# Mutating a nanobody against a Lachnospiraceae plasmid stabilisation system protein

Target, possibly one domain of the full protein: MTYNLIITETANNALDEIVYYIINKLKNPLAAIDFLNEVQSKYENVCVNPEMYEYVRDQRLAEKGYRKIPVDNYVIFYLVNDEKKEIEIHDVFYCRENYGRFL

Starting nanobody: EVQLQASGGGLVQAGGSLRLSCAASGSIPFTYTLAWYRQSPGKERELVAKSNVLKTEYADSVKGRFTISNDAAKNTVDLQMNSLKPEDTAVYYCNASPVFGSGDNTRGADVWGQGTQVTVSS

The predicted pose of the binder on its target:
Amino acid sequence: MTYNLIITETANNALDEIVYYIINKLKNPLAAIDFLNEVQSKYENVCVNPEMYEYVRDQRLAEKGYRKIPVDNYVIFYLVNDEKKEIEIHDVFYCRENYGRFL
Amino acid sequence: EVQLQASGGGLVQAGGSLRLSCAASGSIPFTYTLAWYRQSPGKERELVAKSNVLKTEYADSVKGRFTISNDAAKNTVDLQMNSLKPEDTAVYYCNASPVFGSGDNTRGADVWGQGTQVTVSS
Repeated sequence: MTYNLIITETANNALDEIVYYIINKLKNPLAAIDFLNEVQSKYENVCVNPEMYEYVRDQRLAEKGYRKIPVDNYVIFYLVNDEKKEIEIHDVFYCRENYGRFL
Repeated sequence: EVQLQASGGGLVQAGGSLRLSCAASGSIPFTYTLAWYRQSPGKERELVAKSNVLKTEYADSVKGRFTISNDAAKNTVDLQMNSLKPEDTAVYYCNASPVFGSGDNTRGADVWGQGTQVTVSS
């Protein structure tokens, strides 16, 4: 059974900012395409296997059910909604960022 | 805010060709999918072709006959239509949307152009 993917505006804007940085600051459009391919693959996998990724380390966020998908130097935070059969993509952070204040 | 405008429609005989063009009024983010849809009278709007940095897809009914392409110099996305059939007769619309996500959570992401009529005579 494949879960439906629901992506917040915040998460899409975060991806847009990352891609903009890679293309315009790092001058590396191939890396931006590779990043997006990896994100797509990770999204497809998590929709098939919702619990394949670990809970986030922050205890309060983990108690809310947040799990993390690593992509390069970034992490994607998501929730599993078993009742609706949905994967909710909530935000994307740089891996050393203090993401507790954004969630 | 980005606006889309489709052009290039017209009347053509079966077996002929047309090239549609969709012009954007501003920058469309690299993370967007550009698409062509069509709608015939009495039918629902259907996807014809879409393209983003990850992939290009075509409806089965147009594979091998239609080609979607970008012209960065003109800031357009074009649809080359060859070997046209009467059943290709429709109003053609262009669209831009984020590469990931649904239309219900988009901030200006589902942008639609005005349609352009394509009529293919027998």

The site on this plasmid stabilisation system protein is a largely hydrophobic helical surface. From the binder's CDR1, Phe30 rests on target Val19, Ile23, Ile33 and Leu36, while Thr31 hydrogen-bonds to target Asp16. Leu54 of CDR2 meets target Leu36, Asn37 and Gln40. In CDR3, Phe100 sits among target Leu15, Leu36, Val39, Gln40 and Tyr43, and Arg107 touches target Glu9. Numbering is sequential along each chain, not by an antibody scheme.

All structures and outcomes here are computed predictions about the interface, not measurements. Each round mutates the incumbent, the best design so far.

## Round 1: N105A and R107N

Together, N105A and R107N in CDR3 improve predicted binding and are carried forward. Asn107 gives up the arginine's contact with target Glu9, and position 105 has no consistent partner before or after. The contacts do not explain the gain.

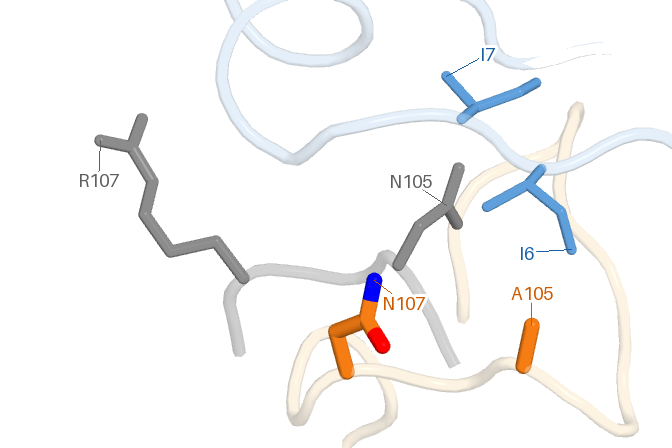
N105A and R107N near target Ile6 and Ile7, with the old binder overlaid on the new pose, old side chains gray, new ones orange and target residues blue. Only one of the repeated predictions is pictured each time, with dashes for its possible hydrogen bonds; the discussion ignores those that don't recur across predictions.

## Round 2: V53I

V53I in CDR2 is predicted to stabilize the complex and joins the incumbent. Valine only grazes target Ile33 and Leu36, whereas isoleucine, one carbon larger, settles against both, probably filling a hydrophobic gap. Binder Phe30 also shifts, leaving those residues for target Tyr20 and a backbone hydrogen bond to Asp16.

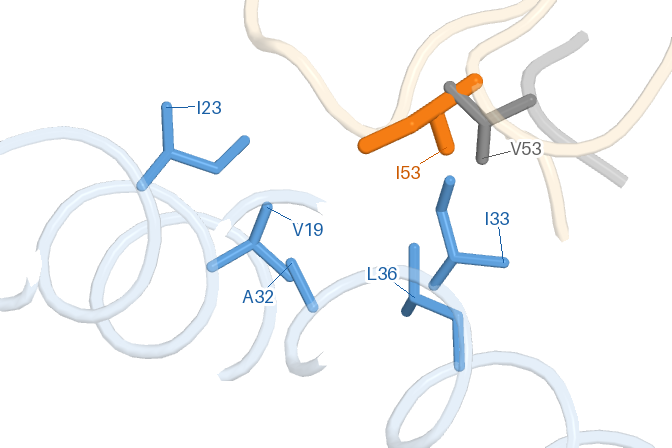
V53I beside target Ile33 and Leu36.

## Round 3: F30L and I53E

With F30L and I53E, the design is far less likely to bind, by the model, and the incumbent stays. The binder cannot be placed reliably, so its new contacts are unknown. A charged glutamate facing target Ile33 and Leu36 is a plausible cause, although this round does not separate the mutations.

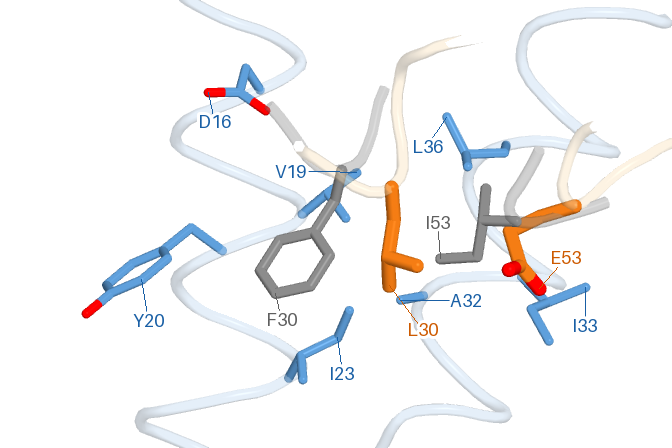
F30L and I53E with target Val19, Tyr20, Ile33 and Leu36.

## Round 4: P98A

P98A in CDR3 reduces predicted binding and is dropped. Proline lies against target Asn12, which alanine scarcely reaches. The ring may supply both contact surface and a restraint on the loop's shape.

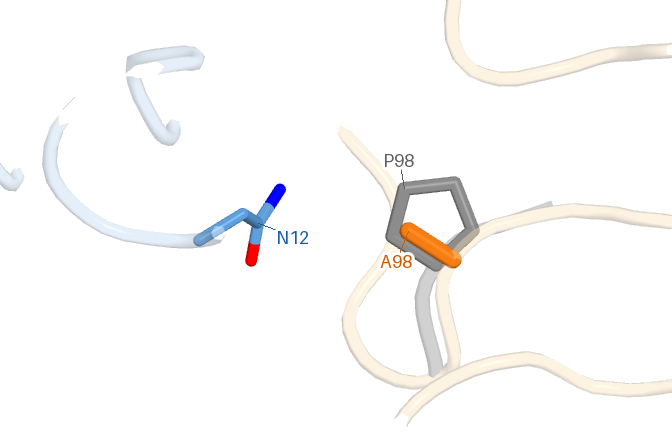
P98A beside target Asn12.

## Round 5: G108E

G108E in CDR3 leaves predicted binding essentially unchanged, so the incumbent stands. Neither residue engages the target steadily, which may be why the charge is tolerated. The backbone of binder Gly101 gains a hydrogen bond to target Asn12, without evident benefit.

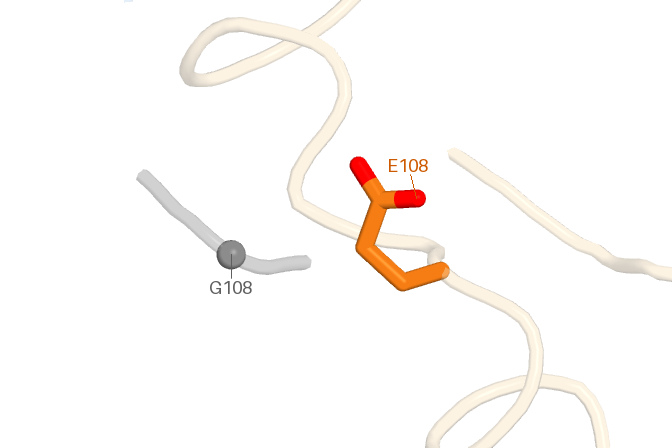
G108E, with the old binder overlaid on the new pose and no target residue close enough to draw.

## Round 6: L54W and F100W

The pair L54W and F100W is predicted to be very harmful and is discarded. Trp54 loses target Ile33, keeps Leu36, reaches Gln40 and hydrogen-bonds to Asn37. Trp100 retains the phenylalanine's partners, adding target Ile7 and a hydrogen bond to Gln40. Meanwhile, binder Thr31 loses target Val19. Despite the added contacts, one or both bulky rings may disturb the overall fit.

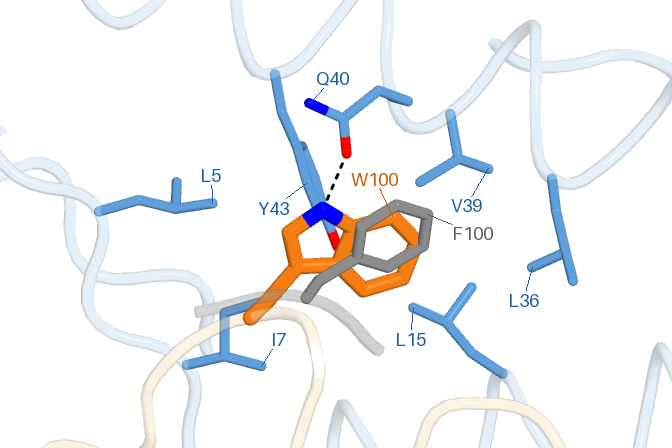
F100W among target Ile7, Leu15, Leu36, Val39, Gln40 and Tyr43.

## Round 7: P29S and A105F

Predicted binding is greatly reduced by P29S with A105F, and neither is kept. In CDR1, Ser29 hydrogen-bonds to target Asp16 where proline lay against it. Binder Ala105, which in the current incumbent touches target Ile6, becomes a phenylalanine with no stable partner. Either the lost proline rigidity or the lost Ile6 contact could contribute.

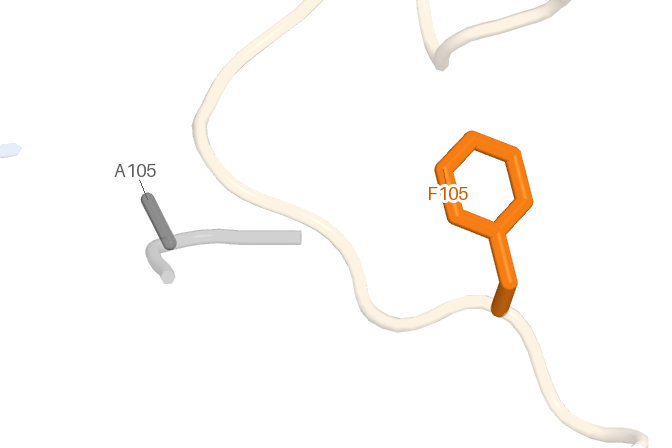
A105F, with the old binder overlaid on the new pose and no target residue within drawing range.

## Round 8: G101A

G101A in CDR3 is predicted to be harmless, but brings no gain and is not adopted. Both residues only brush target Ile7. Binder Ser102 and Gly103 gain hydrogen bonds to the target strand's backbone at Ile7 and Leu5, while binder Phe30 loses its bond to target Asp16. These changes may offset each other.

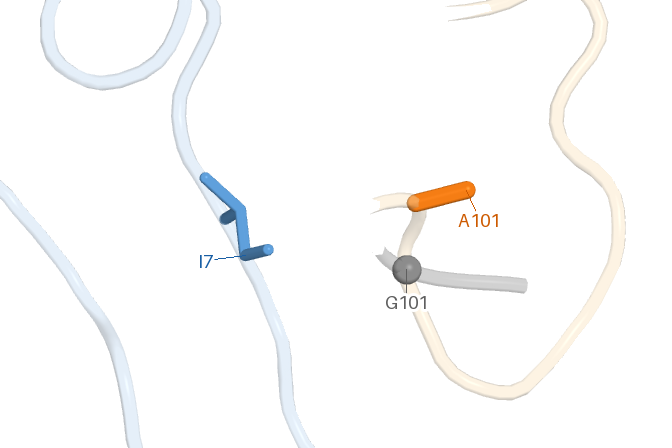
G101A near target Ile7.

## Round 9: I53W and T106L

Combining I53W and T106L is predicted to destabilize the complex severely, so the incumbent remains. Trp53 keeps target Ile33 and Leu36 and hydrogen-bonds to Asn37, while position 106 makes no lasting contact in either form. CDR1 loosens, however: Phe30 loses target Tyr20 and its bond to Asp16, and Thr31 no longer rests on Asp16. The large indole may be displacing that loop.

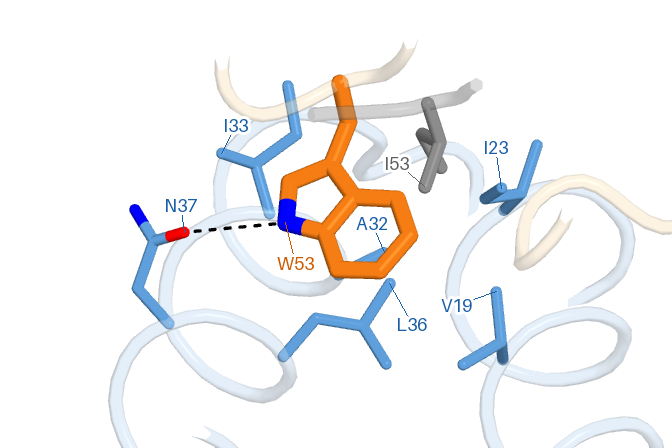
I53W beside target Ile33, Leu36 and Asn37.

## Round 10: F30K and T31I

F30K with T31I makes the nanobody less likely to bind, by the model, and is set aside. Lys30 keeps the backbone bond to target Asp16 but loses Val19, Tyr20 and Ile23. Ile31 adds target Asn12 and Leu15 to the threonine's partners. The likely cost is leaving a hydrophobic patch uncovered, though neither mutation is tested alone.

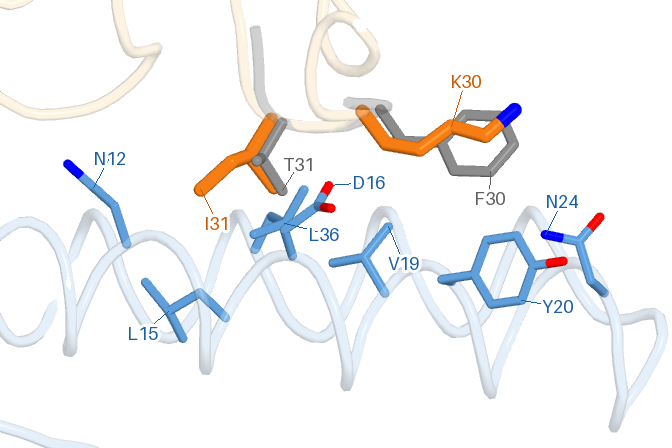
F30K and T31I with target Asn12, Leu15, Asp16, Val19 and Tyr20.

## Round 11: P29N

P29N alone sharply reduces predicted binding and is rejected. Asparagine hardly meets target Asp16, where proline sat closely, and binder Thr31 trades target Val19 for Leu15, as it also does in round 7. This suggests that proline's constrained backbone helps position CDR1 on the helix.

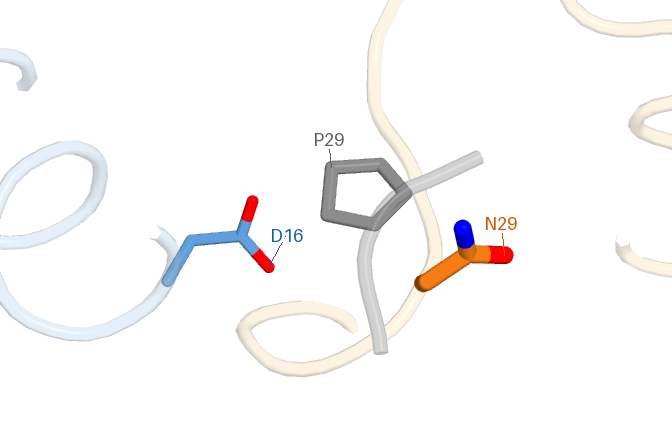
P29N beside target Asp16.

## Round 12: P29S and F30M

P29S and F30M are together predicted to be harmful, and the incumbent holds. Ser29 again hydrogen-bonds to target Asp16. Met30 preserves the backbone bond to Asp16 and the contact with target Ile23, but loses Val19 and Tyr20. The serine's new bond apparently cannot make up for the lost packing.

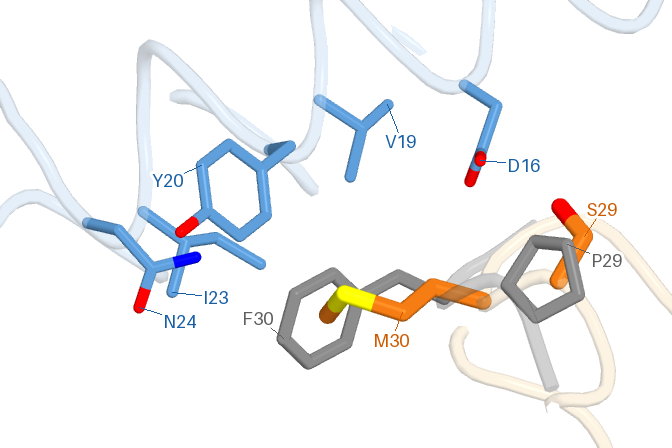
P29S and F30M with target Asp16, Val19, Tyr20 and Ile23.

## Round 13: F30L and G108E

Predicted binding is improved by F30L with G108E, and this design becomes the incumbent. Leu30 releases target Ile23 but keeps Val19, Tyr20 and the backbone bond to Asp16. Glu108 has no regular partner. New hydrogen bonds run from the backbones of binder Thr31, Gly101 and Gly103 to target Asp16, Asn12 and the Ile7 backbone, respectively.

Because G108E alone is neutral in round 5, the gain appears to need Leu30, whose smaller hydrophobic side chain may let both loops settle. The result also points to I53E as the likelier problem in round 3.

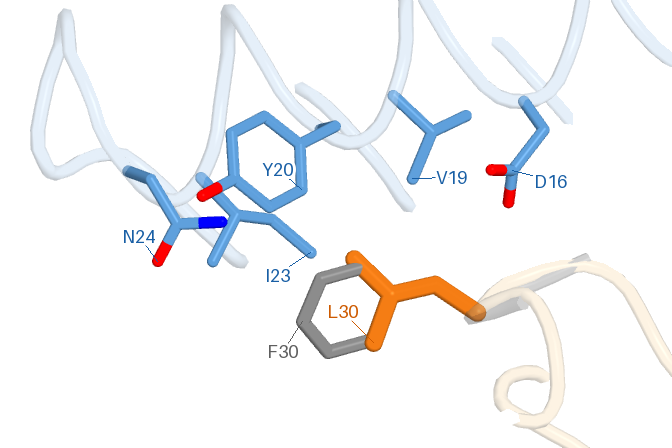
F30L near target Asp16, Val19, Tyr20 and Ile23.

## Round 14: S97A

With S97A in CDR3, predicted binding is about unchanged, and serine is retained. Neither side chain holds a target contact. The backbone bond between binder Gly103 and target Ile7 disappears, suggesting that it is not essential by itself.

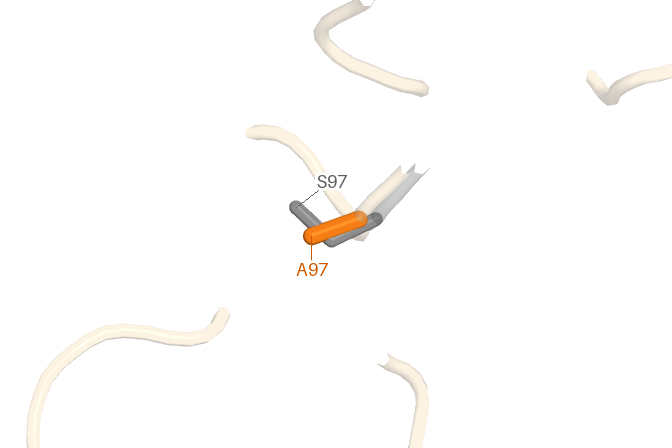
S97A, with no target residue near enough to show.

## Round 15: L54I and G101S

L54I plus G101S is predicted to destabilize the complex and is not carried forward. Ile54 keeps target Leu36 but loses Ile33, and binder Ile53 loses Leu36. Ser101 lacks the glycine's backbone bond to target Asn12 and only skims Leu5 and Ile7. Binder Phe100 and Ser102 form new hydrogen bonds, but Pro98 and Gly103 lose their contacts. Poorer CDR2 packing, a rearranged CDR3 or both may be responsible.

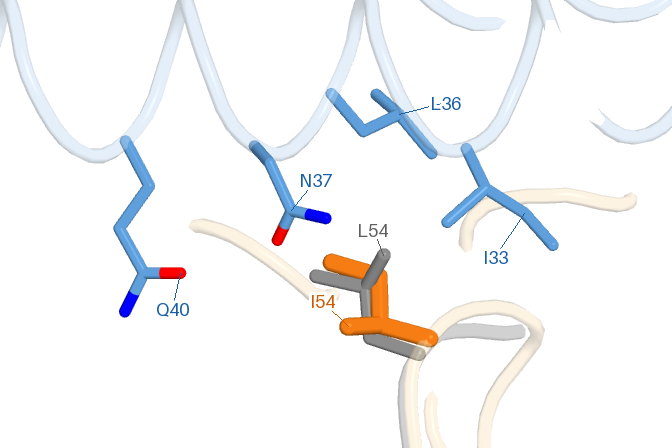
L54I with target Ile33, Leu36, Asn37 and Gln40.

## Round 16: E57Y

By the model, E57Y in CDR2 leaves the design less likely to bind, so glutamate stays. Neither residue has a persistent target contact, yet binder Gly101 and Gly103 lose their bonds to target Asn12 and Ile7. The effect seems indirect, and the local contacts do not explain it.

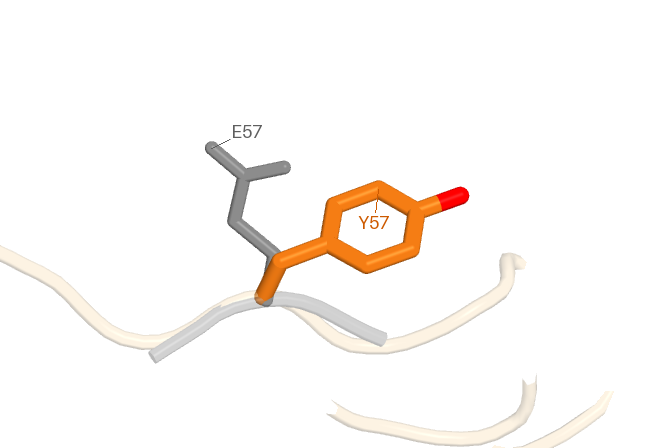
E57Y, with no target residue close enough to draw.

## Round 17: G101A and G103P

G101A with G103P reduces predicted binding, and both are dropped. The glycines' backbone bonds to target Asn12 and Ile7 vanish, and binder Pro98 leaves Asn12. Proline restricts the backbone and lacks an amide hydrogen, so it may suit strand pairing poorly. G101A is tolerated in round 8, which casts suspicion on G103P, although the incumbent has since changed.

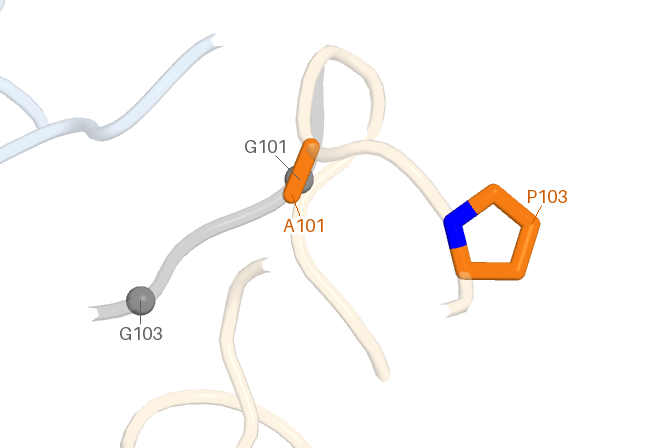
G101A and G103P, with the old binder overlaid on the new pose and no target residue in drawing range.

## Round 18: L30F and F100L

L30F and F100L together are predicted to be highly harmful, leaving the incumbent in place. Phe30 keeps target Tyr20 and the Asp16 bond but misses Val19. Leu100 loses target Leu15 while retaining the other partners, and the bonds from binder Gly101 and Gly103 disappear. The reversal at position 30 probably accounts for some of the loss, and leucine may also underfill the pocket at position 100.

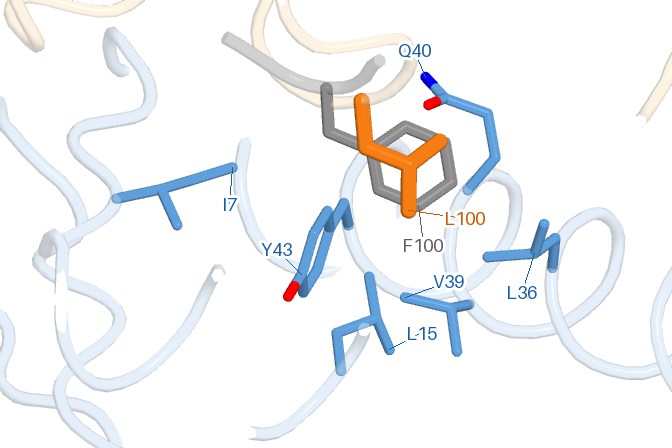
F100L among target Leu15, Leu36, Val39, Gln40 and Tyr43.

## The final design: F30L, V53I, N105A, R107N and G108E

The best design overall comes from round 13: EVQLQASGGGLVQAGGSLRLSCAASGSIPLTYTLAWYRQSPGKERELVAKSNILKTEYADSVKGRFTISNDAAKNTVDLQMNSLKPEDTAVYYCNASPVFGSGDATNEADVWGQGTQVTVSS

Its predicted binding is greatly improved over the start, and its modelled interface carries moderate confidence.

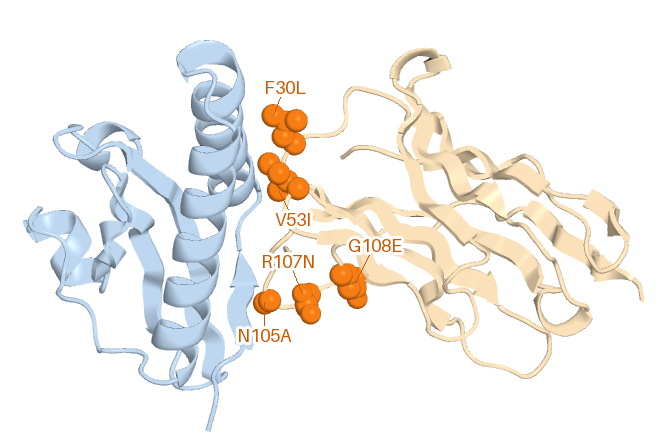
The final complex, with the target pale blue, the binder pale orange and side chains that differ from the start as orange spheres.

## What this target wants from a binder

The predictions favor hydrophobic side chains sized to fit the target's helices. Binder Leu30 covers target Val19 and Tyr20, binder Ile53 and Leu54 cover target Ile33 and Leu36, and aromatic binder Phe100 fills the pocket bordered by target Leu15 and Tyr43. Around this core, they favor a rigid Pro29 and a small polar Thr31 in CDR1 against target Asp16. In CDR3, they favor Pro98 and flexible glycines at 101 and 103, which bring the loop to target Asn12 and Ile7.

They argue against replacing either proline or placing tyrosine at binder position 57. Less certainly, since the evidence comes from paired mutations, they disfavor charge at binder positions 30 and 53, tryptophan at 53, 54 and 100, leucine at 100 and proline at 103. Extra hydrogen bonds do not rescue the modelled designs that lose the close fit of this core.